Editing a nanobody against a bacterial DUF2249 domain

A glycine lay in a helix of the target, a bacterial DUF2249 domain-containing protein, leaving a patch of backbone with no side chain to cover it. That helix, a strand and nearby loops made up the site faced by the binder, a nanobody (VHH). All structures and binding effects described here were predicted by computation, and none is an experimental finding.

Target sequence: MNIEDRIILDVRNIIPRERHPKIFNTFDGLRAGEMMVLINDHDPKPLKYQLEAERPGQMEWKYIEQGPDIWKVEIVKK

Starting binder: DVQLQASGGGSVQAGGSLRLSCVASQNIFSFNFVGWYRQVPGSQRERVALIVDGITNYAGSVEGRFTISRDNAKNSIYLQMNNLKPEDSAVYYCRAYNSDDYWGQGTQVTVSS

Residues were numbered sequentially along each chain, without an antibody numbering scheme. At the start, binder Phe33, Arg95 and Tyr97 gathered around that glycine, target Gly29. Binder Asn32, Val52 and Asp53 met the helix further along, among target Lys22, Asn25 and Thr26, while binder Arg47, Leu50 and Asn57 lay against target Ile7 on the strand. Each edit was made on the best design so far, the incumbent, and compared with it.

Trial 1 made p.Asp53Tyr in CDR2, and predicted engagement of the target persisted about unchanged. The aspartate had rested against target Lys22 and Asn25 and hydrogen-bonded to each, using its backbone for Lys22. Tyrosine kept the Asn25 bond, lost the backbone bond and lay against target Lys22 and Leu9. The new nonpolar contact may have offset what was lost. The starting design remained the incumbent.

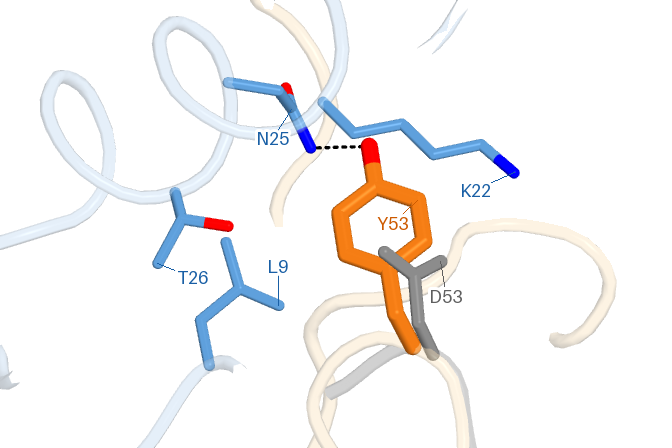
Binder p.Asp53Tyr near target Leu9, Lys22, Asn25 and Thr26, with the old binder laid onto the new pose, the old side chain gray, the new one orange and target residues blue. Throughout, dashed lines are the polar contacts of just the one model drawn; some don't hold up in repeat predictions, and the text doesn't count them.

In trial 2, the binder bearing p.Phe33Trp in CDR1 was predicted to engage the target about as tightly as the incumbent. Phenylalanine had covered target Gly29, and the larger indole also reached target Ile7, Thr26 and Leu30. Binder Tyr37 gained a hydrogen bond to target Glu34. The wider contact brought no evident benefit, and the edit was not kept.

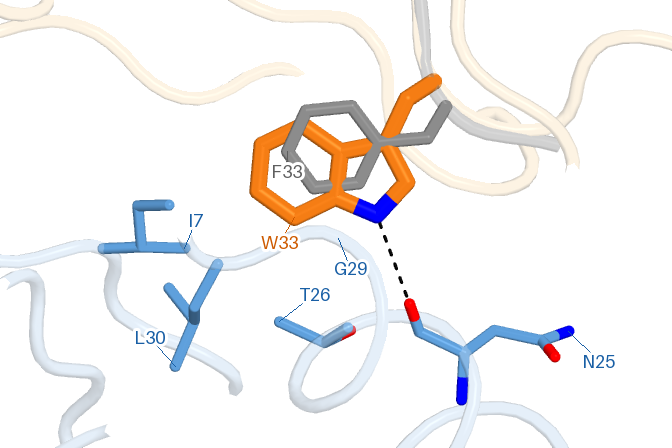
Binder p.Phe33Trp with target Ile7, Asn25, Thr26, Gly29 and Leu30.

Once p.Asp53Trp was in the sequence, in trial 3, computed affinity was essentially unchanged. Like aspartate, tryptophan touched target Lys22 and Asn25 and hydrogen-bonded to Asn25, and it also bonded to the Lys22 backbone. With two neutral aromatics tolerated, the negative charge at this position appeared dispensable. Asp53 stayed.

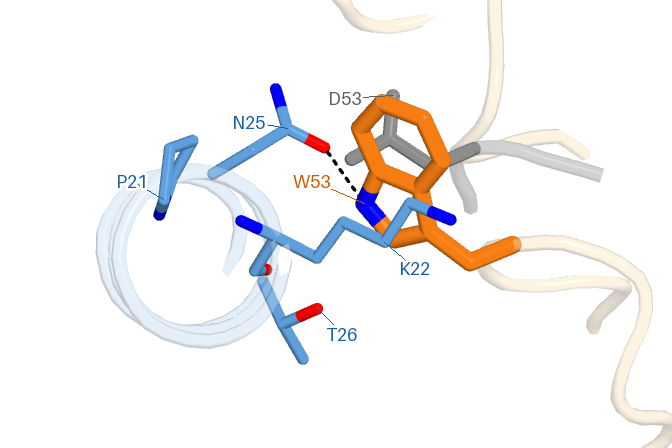
Binder p.Asp53Trp with target Pro21, Lys22, Asn25 and Thr26.

With p.Val52Asn introduced into CDR2 in trial 4, the predicted affinity of the binder fell. Valine had sat against target Asn25 and Thr26. The variant could not be placed reliably, so its contacts were unknown. A polar amide pays to shed its water and may have found nothing to repay that cost here. Valine was retained.

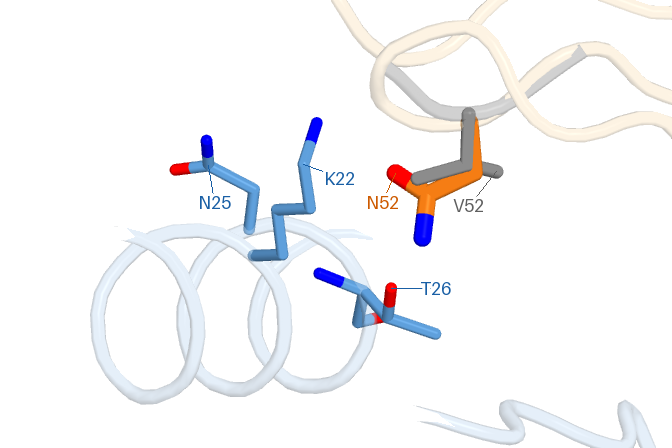
The p.Val52Asn variant laid onto the earlier design's pose, beside target Lys22, Asn25 and Thr26.

Trial 5 tested p.Arg95Gln in CDR3, and modelled engagement waned sharply. Arginine had donated a hydrogen bond to the backbone of target Gly29. No trustworthy arrangement emerged for the glutamine variant. Glutamine can also donate hydrogen bonds, but it is shorter and uncharged, and perhaps could not reach the same carbonyl. The edit was discarded.

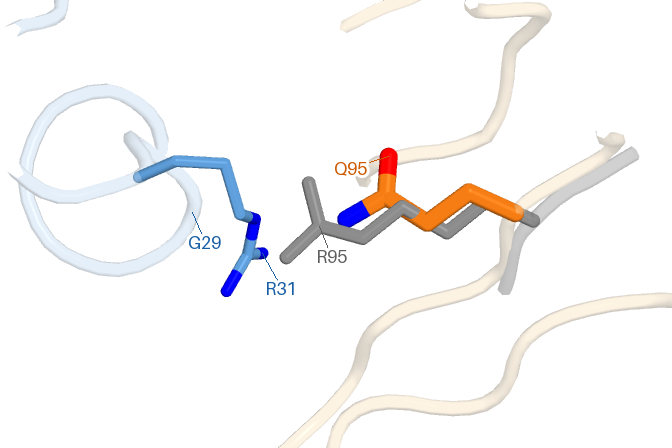
Binder p.Arg95Gln with target Gly29 and Arg31.

In trial 6, the binder carrying p.Phe33Leu was predicted to engage the target less tightly than the incumbent. Leucine still touched target Gly29, but binder Val52 traded target Thr26 for Ile7, and binder Asp53 exchanged its backbone bond to target Lys22 for a salt bridge. A flat ring probably suited the bare glycine surface better than a branched chain did. Phe33 stayed.

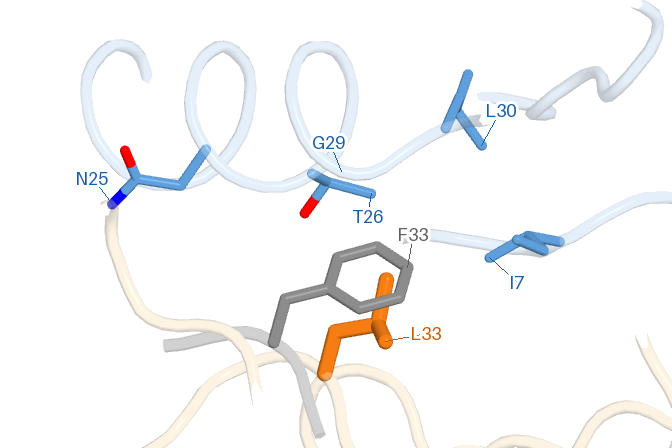
Binder p.Phe33Leu with target Ile7, Asn25, Thr26, Gly29 and Leu30.

Once p.Leu50Phe was in CDR2, in trial 7, expected affinity was much lower. Leucine had leaned on target Ile7, and the variant gave no dependable model of the complex. The edit preserved hydrophobic character, so size or shape was the likelier problem, with a rigid ring perhaps crowding the strand. It was not carried forward.

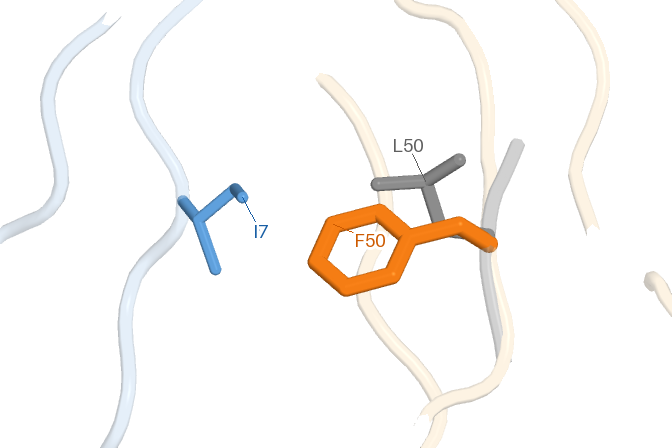
Binder p.Leu50Phe with target Ile7.

With p.Asn57Phe introduced into CDR2 in trial 8, predicted affinity rose greatly. Asparagine had touched target Ile7 and hydrogen-bonded to the Ile8 backbone. Phenylalanine gave up that bond and spread across target Ile7, Ile8 and Leu9, while binder Arg45 gained a backbone hydrogen bond to target Arg31. Covering this aliphatic stretch of strand was apparently worth more than the polar link. The variant became the incumbent.

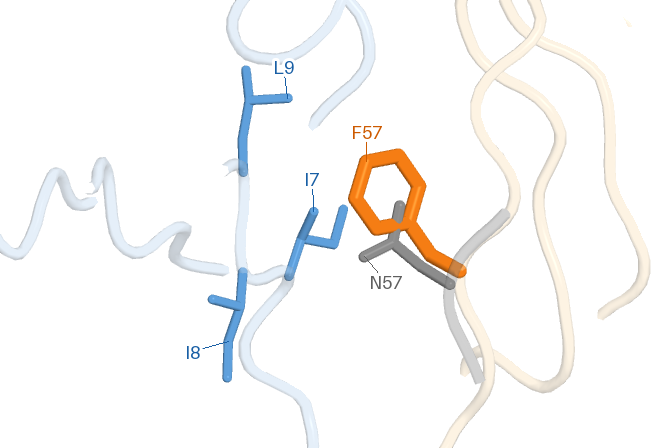
Binder p.Asn57Phe with target Ile7, Ile8 and Leu9.

Trial 9 made p.Phe57Leu on the new incumbent, and computed engagement weakened severely. The ring had spanned target Ile7 to Leu9, whereas the leucine variant had no reliable placement. Hydrophobicity alone seemed insufficient, and the breadth and flatness of the ring may have mattered. Phe57 was retained.

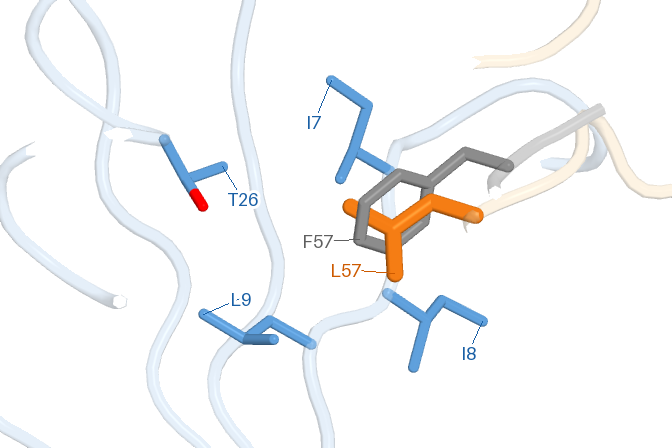
Binder p.Phe57Leu with target Ile7, Ile8, Leu9 and Thr26.

In trial 10, the binder bearing p.Asp53Glu was predicted to engage the target far less tightly than the incumbent. Glutamate kept the hydrogen bond to target Asn25 and formed a salt bridge with Lys22 in place of the backbone bond. Elsewhere, binder Val52 left target Asn25, binder Phe57 left target Leu9, and binder Arg45 lost its bond to target Arg31. Since bulkier residues had been tolerated here on the starting design, size was an unlikely explanation; forming the ion pair may have drawn the binder off better contacts. Asp53 stayed.

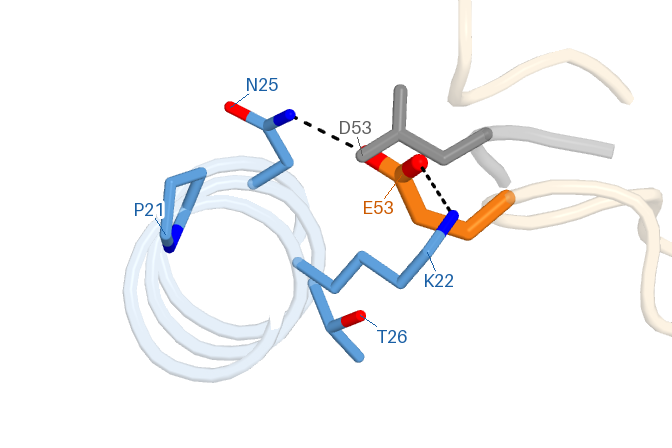
Binder p.Asp53Glu with target Pro21, Lys22, Asn25 and Thr26.

Once p.Ile55Thr was in CDR2, in trial 11, modelled affinity was about the same. Isoleucine had only grazed target Leu9, Ile14 and Lys22, and threonine instead hydrogen-bonded to Lys22. One modest interaction seemed to have replaced another at the edge of the interface. The incumbent was unchanged.

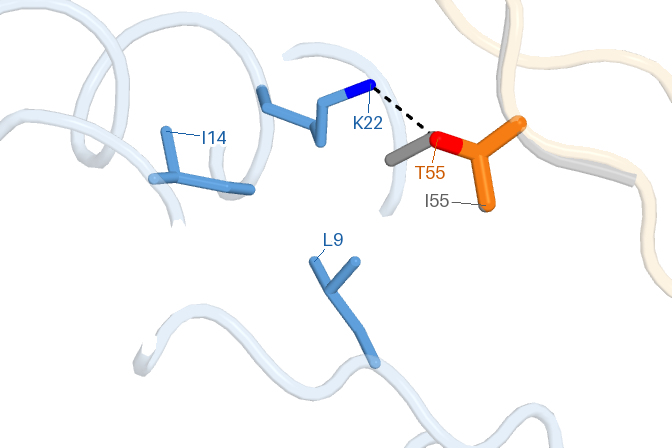
Binder p.Ile55Thr with target Leu9, Ile14 and Lys22.

With p.Val52Asn introduced in trial 12, this time alongside Phe57, predicted affinity fell steeply. Valine had still been resting on target Asn25 and Thr26, and again the variant could not be positioned with confidence. Losses on two backgrounds suggested that this part of the helix preferred a compact nonpolar partner, although its own side chains were polar. The edit was dropped.

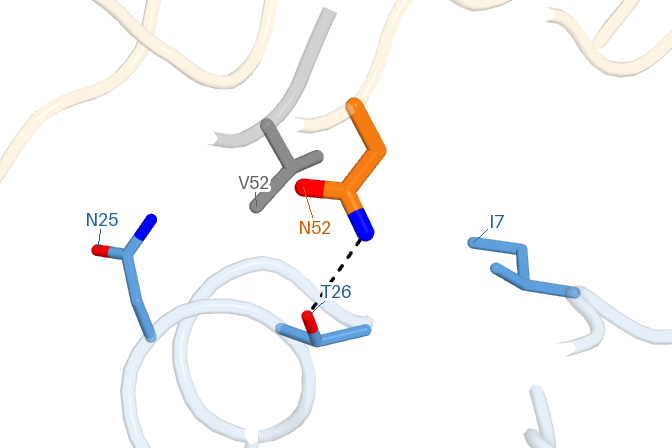
Binder p.Val52Asn with target Ile7, Asn25 and Thr26.

Trial 13 tested p.Arg95Val, and predicted engagement waned drastically. In the incumbent, arginine bonded to the backbone of target Gly29 and also lay against target Arg31. The variant yielded no credible complex. Valine has neither the reach nor a side-chain donor, so the result agreed with the glutamine trial in pointing to a need for a long donor. Arg95 stayed.

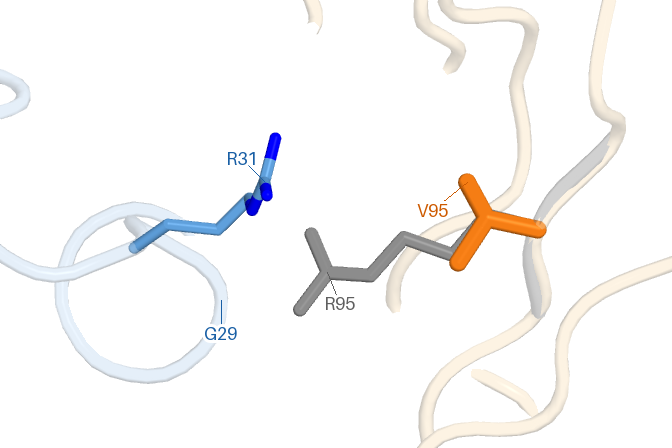
The p.Arg95Val variant laid onto the earlier design's pose, beside target Gly29 and Arg31.

In trial 14, the binder carrying p.Tyr97Leu in CDR3 was predicted to engage the target more tightly than the incumbent. Tyrosine had pressed against target Asp28 and Gly29 and hydrogen-bonded to the Asp28 backbone, while leucine merely brushed those residues. Binder Phe33 also lost a contact with target Thr26, and binder Arg95 came close to the like charge of target Arg31. The contacts did not explain the gain, though a smaller side chain may have let the binder settle more easily. This variant, with Phe57 and Leu97, became the incumbent.

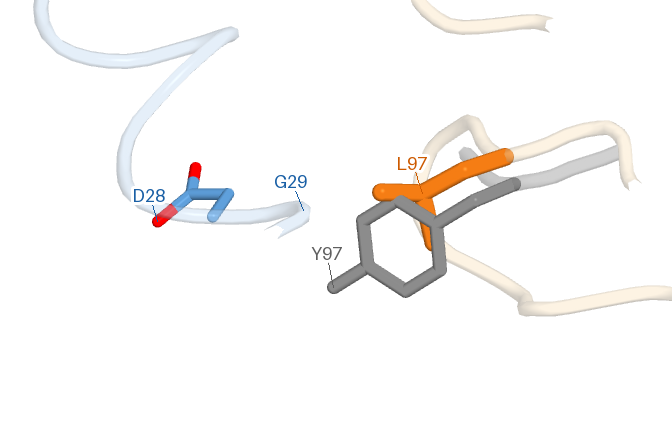
Binder p.Tyr97Leu with target Asp28 and Gly29.

Once p.Leu97Phe was in the sequence, in trial 15, computed affinity was lower. Phenylalanine restored the fuller contact with target Asp28 and Gly29 that leucine had lacked, and the charges of binder Arg95 and target Arg31 were no longer close. Both aromatics had now trailed leucine, which suggested that the ring, more than the tyrosine hydroxyl, was the drawback. Leu97 was retained.

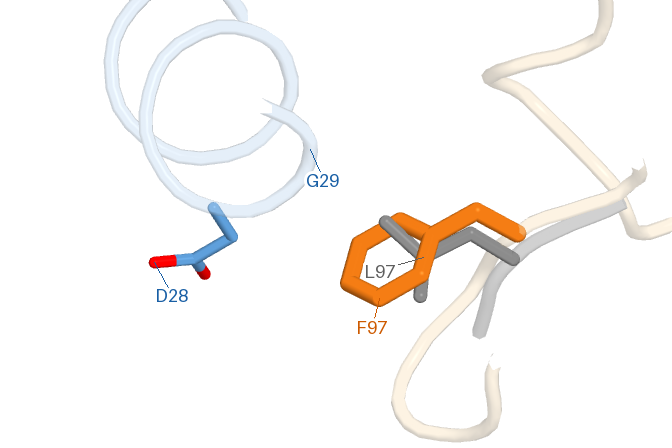
Binder p.Leu97Phe with target Asp28 and Gly29.

With p.Phe33Leu introduced on this incumbent in trial 16, expected affinity dropped heavily. Leucine touched target Gly29 as phenylalanine had, but binder Tyr37 parted from target Arg31 and binder Leu50 from target Ile7. As in trial 6, other contacts shifted, so the ring may have helped to seat the whole binder. The edit was not kept.

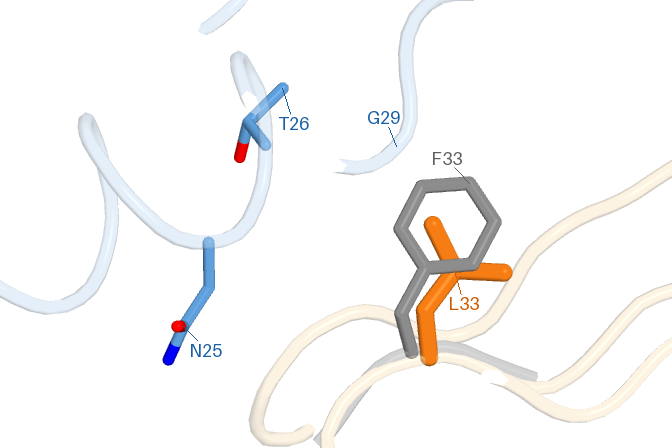
Binder p.Phe33Leu with target Asn25, Thr26 and Gly29.

Trial 17 made p.Phe57Trp, and modelled engagement waned. Phenylalanine had covered target Ile7 and Leu9. Tryptophan kept Ile7 and hydrogen-bonded to the backbone of target Arg6, but no longer met Leu9. The added bond apparently did not make up for the lost nonpolar cover, and Phe57 stayed.

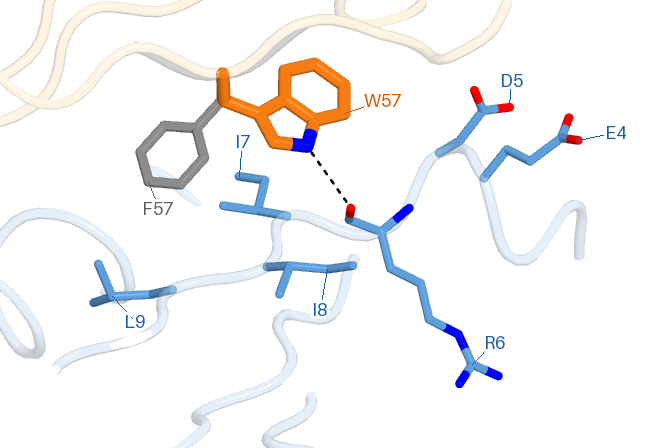
Binder p.Phe57Trp with target Glu4, Asp5, Arg6, Ile7, Ile8 and Leu9.

In trial 18, the binder bearing p.Phe57Asn, a return to the starting residue, was predicted to engage the target less tightly than the incumbent. Asparagine touched only target Ile7, giving up Leu9 without recovering its original bond to Ile8, and binder Tyr37 lost target Arg31. Phenylalanine thus held its advantage with Leu97 present, probably by reaching further along the strand, and was retained.

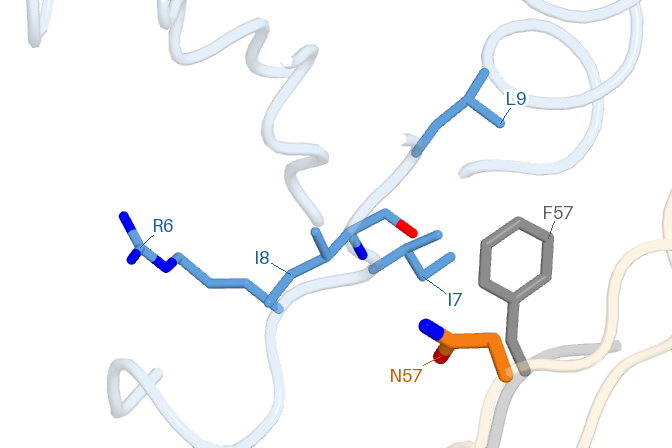
Binder p.Phe57Asn with target Arg6, Ile7, Ile8 and Leu9.

Once p.Phe33Trp was in the sequence, in trial 19, predicted affinity was far lower. The indole again extended beyond target Gly29 to Ile7, Thr26 and Leu30, just as it had at no cost in trial 2. The contacts did not account for the difference, though the binder with Phe57 and Leu97 may have had less freedom to accommodate the bulk. The edit was discarded.

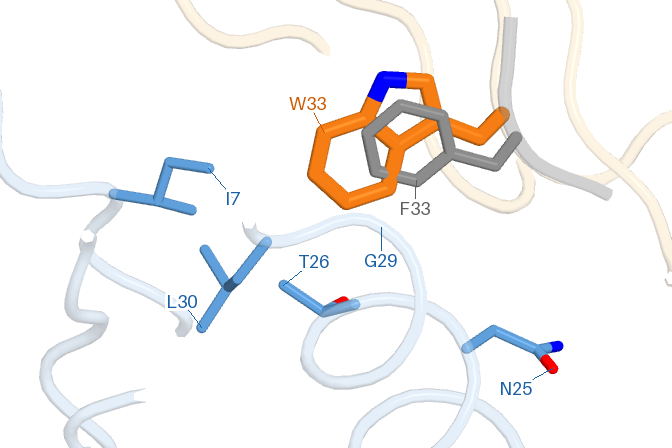
Binder p.Phe33Trp with target Ile7, Asn25, Thr26, Gly29 and Leu30.

The best design overall was p.Asn57Phe/p.Tyr97Leu. It was predicted to bind far better than the starting nanobody, with moderate confidence in its modelled interface.

Final binder: DVQLQASGGGSVQAGGSLRLSCVASQNIFSFNFVGWYRQVPGSQRERVALIVDGITFYAGSVEGRFTISRDNAKNSIYLQMNNLKPEDSAVYYCRALNSDDYWGQGTQVTVSS

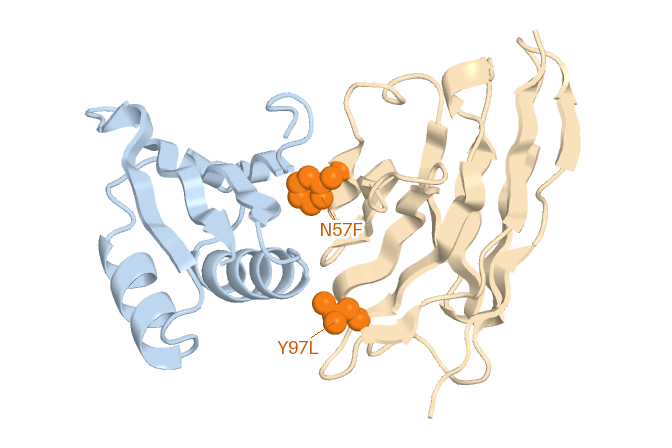
The whole final complex, with the target pale blue, the binder pale orange and the side chains that differ from the start shown as orange spheres.

Taken together, the predictions favored well-fitted nonpolar cover on the strand and helix, together with a long hydrogen-bond donor. On the strand, target Ile7 and Leu9 were best served by phenylalanine at binder position 57, where leucine, tryptophan and asparagine all did worse, and by leucine over phenylalanine at position 50. On the helix, target Asn25 and Thr26 preferred valine to asparagine at binder position 52. Target Gly29 called for phenylalanine at binder position 33 and, for its backbone, arginine at position 95, even with target Arg31 nearby. Beside target Asp28, a lightly touching leucine at binder position 97 was favored over either aromatic tried.

The predictions were more permissive around target Lys22, where binder position 55 accepted threonine and, on the starting design, position 53 accepted large aromatics, all without gain. They argued against glutamate at 53 despite its salt bridge, against shortening Arg95, and against enlarging a side chain merely to add contact. What they favored most was a phenyl ring lying across the target's aliphatic strand, with the contacts around Gly29 from Phe33 and Arg95 left in place.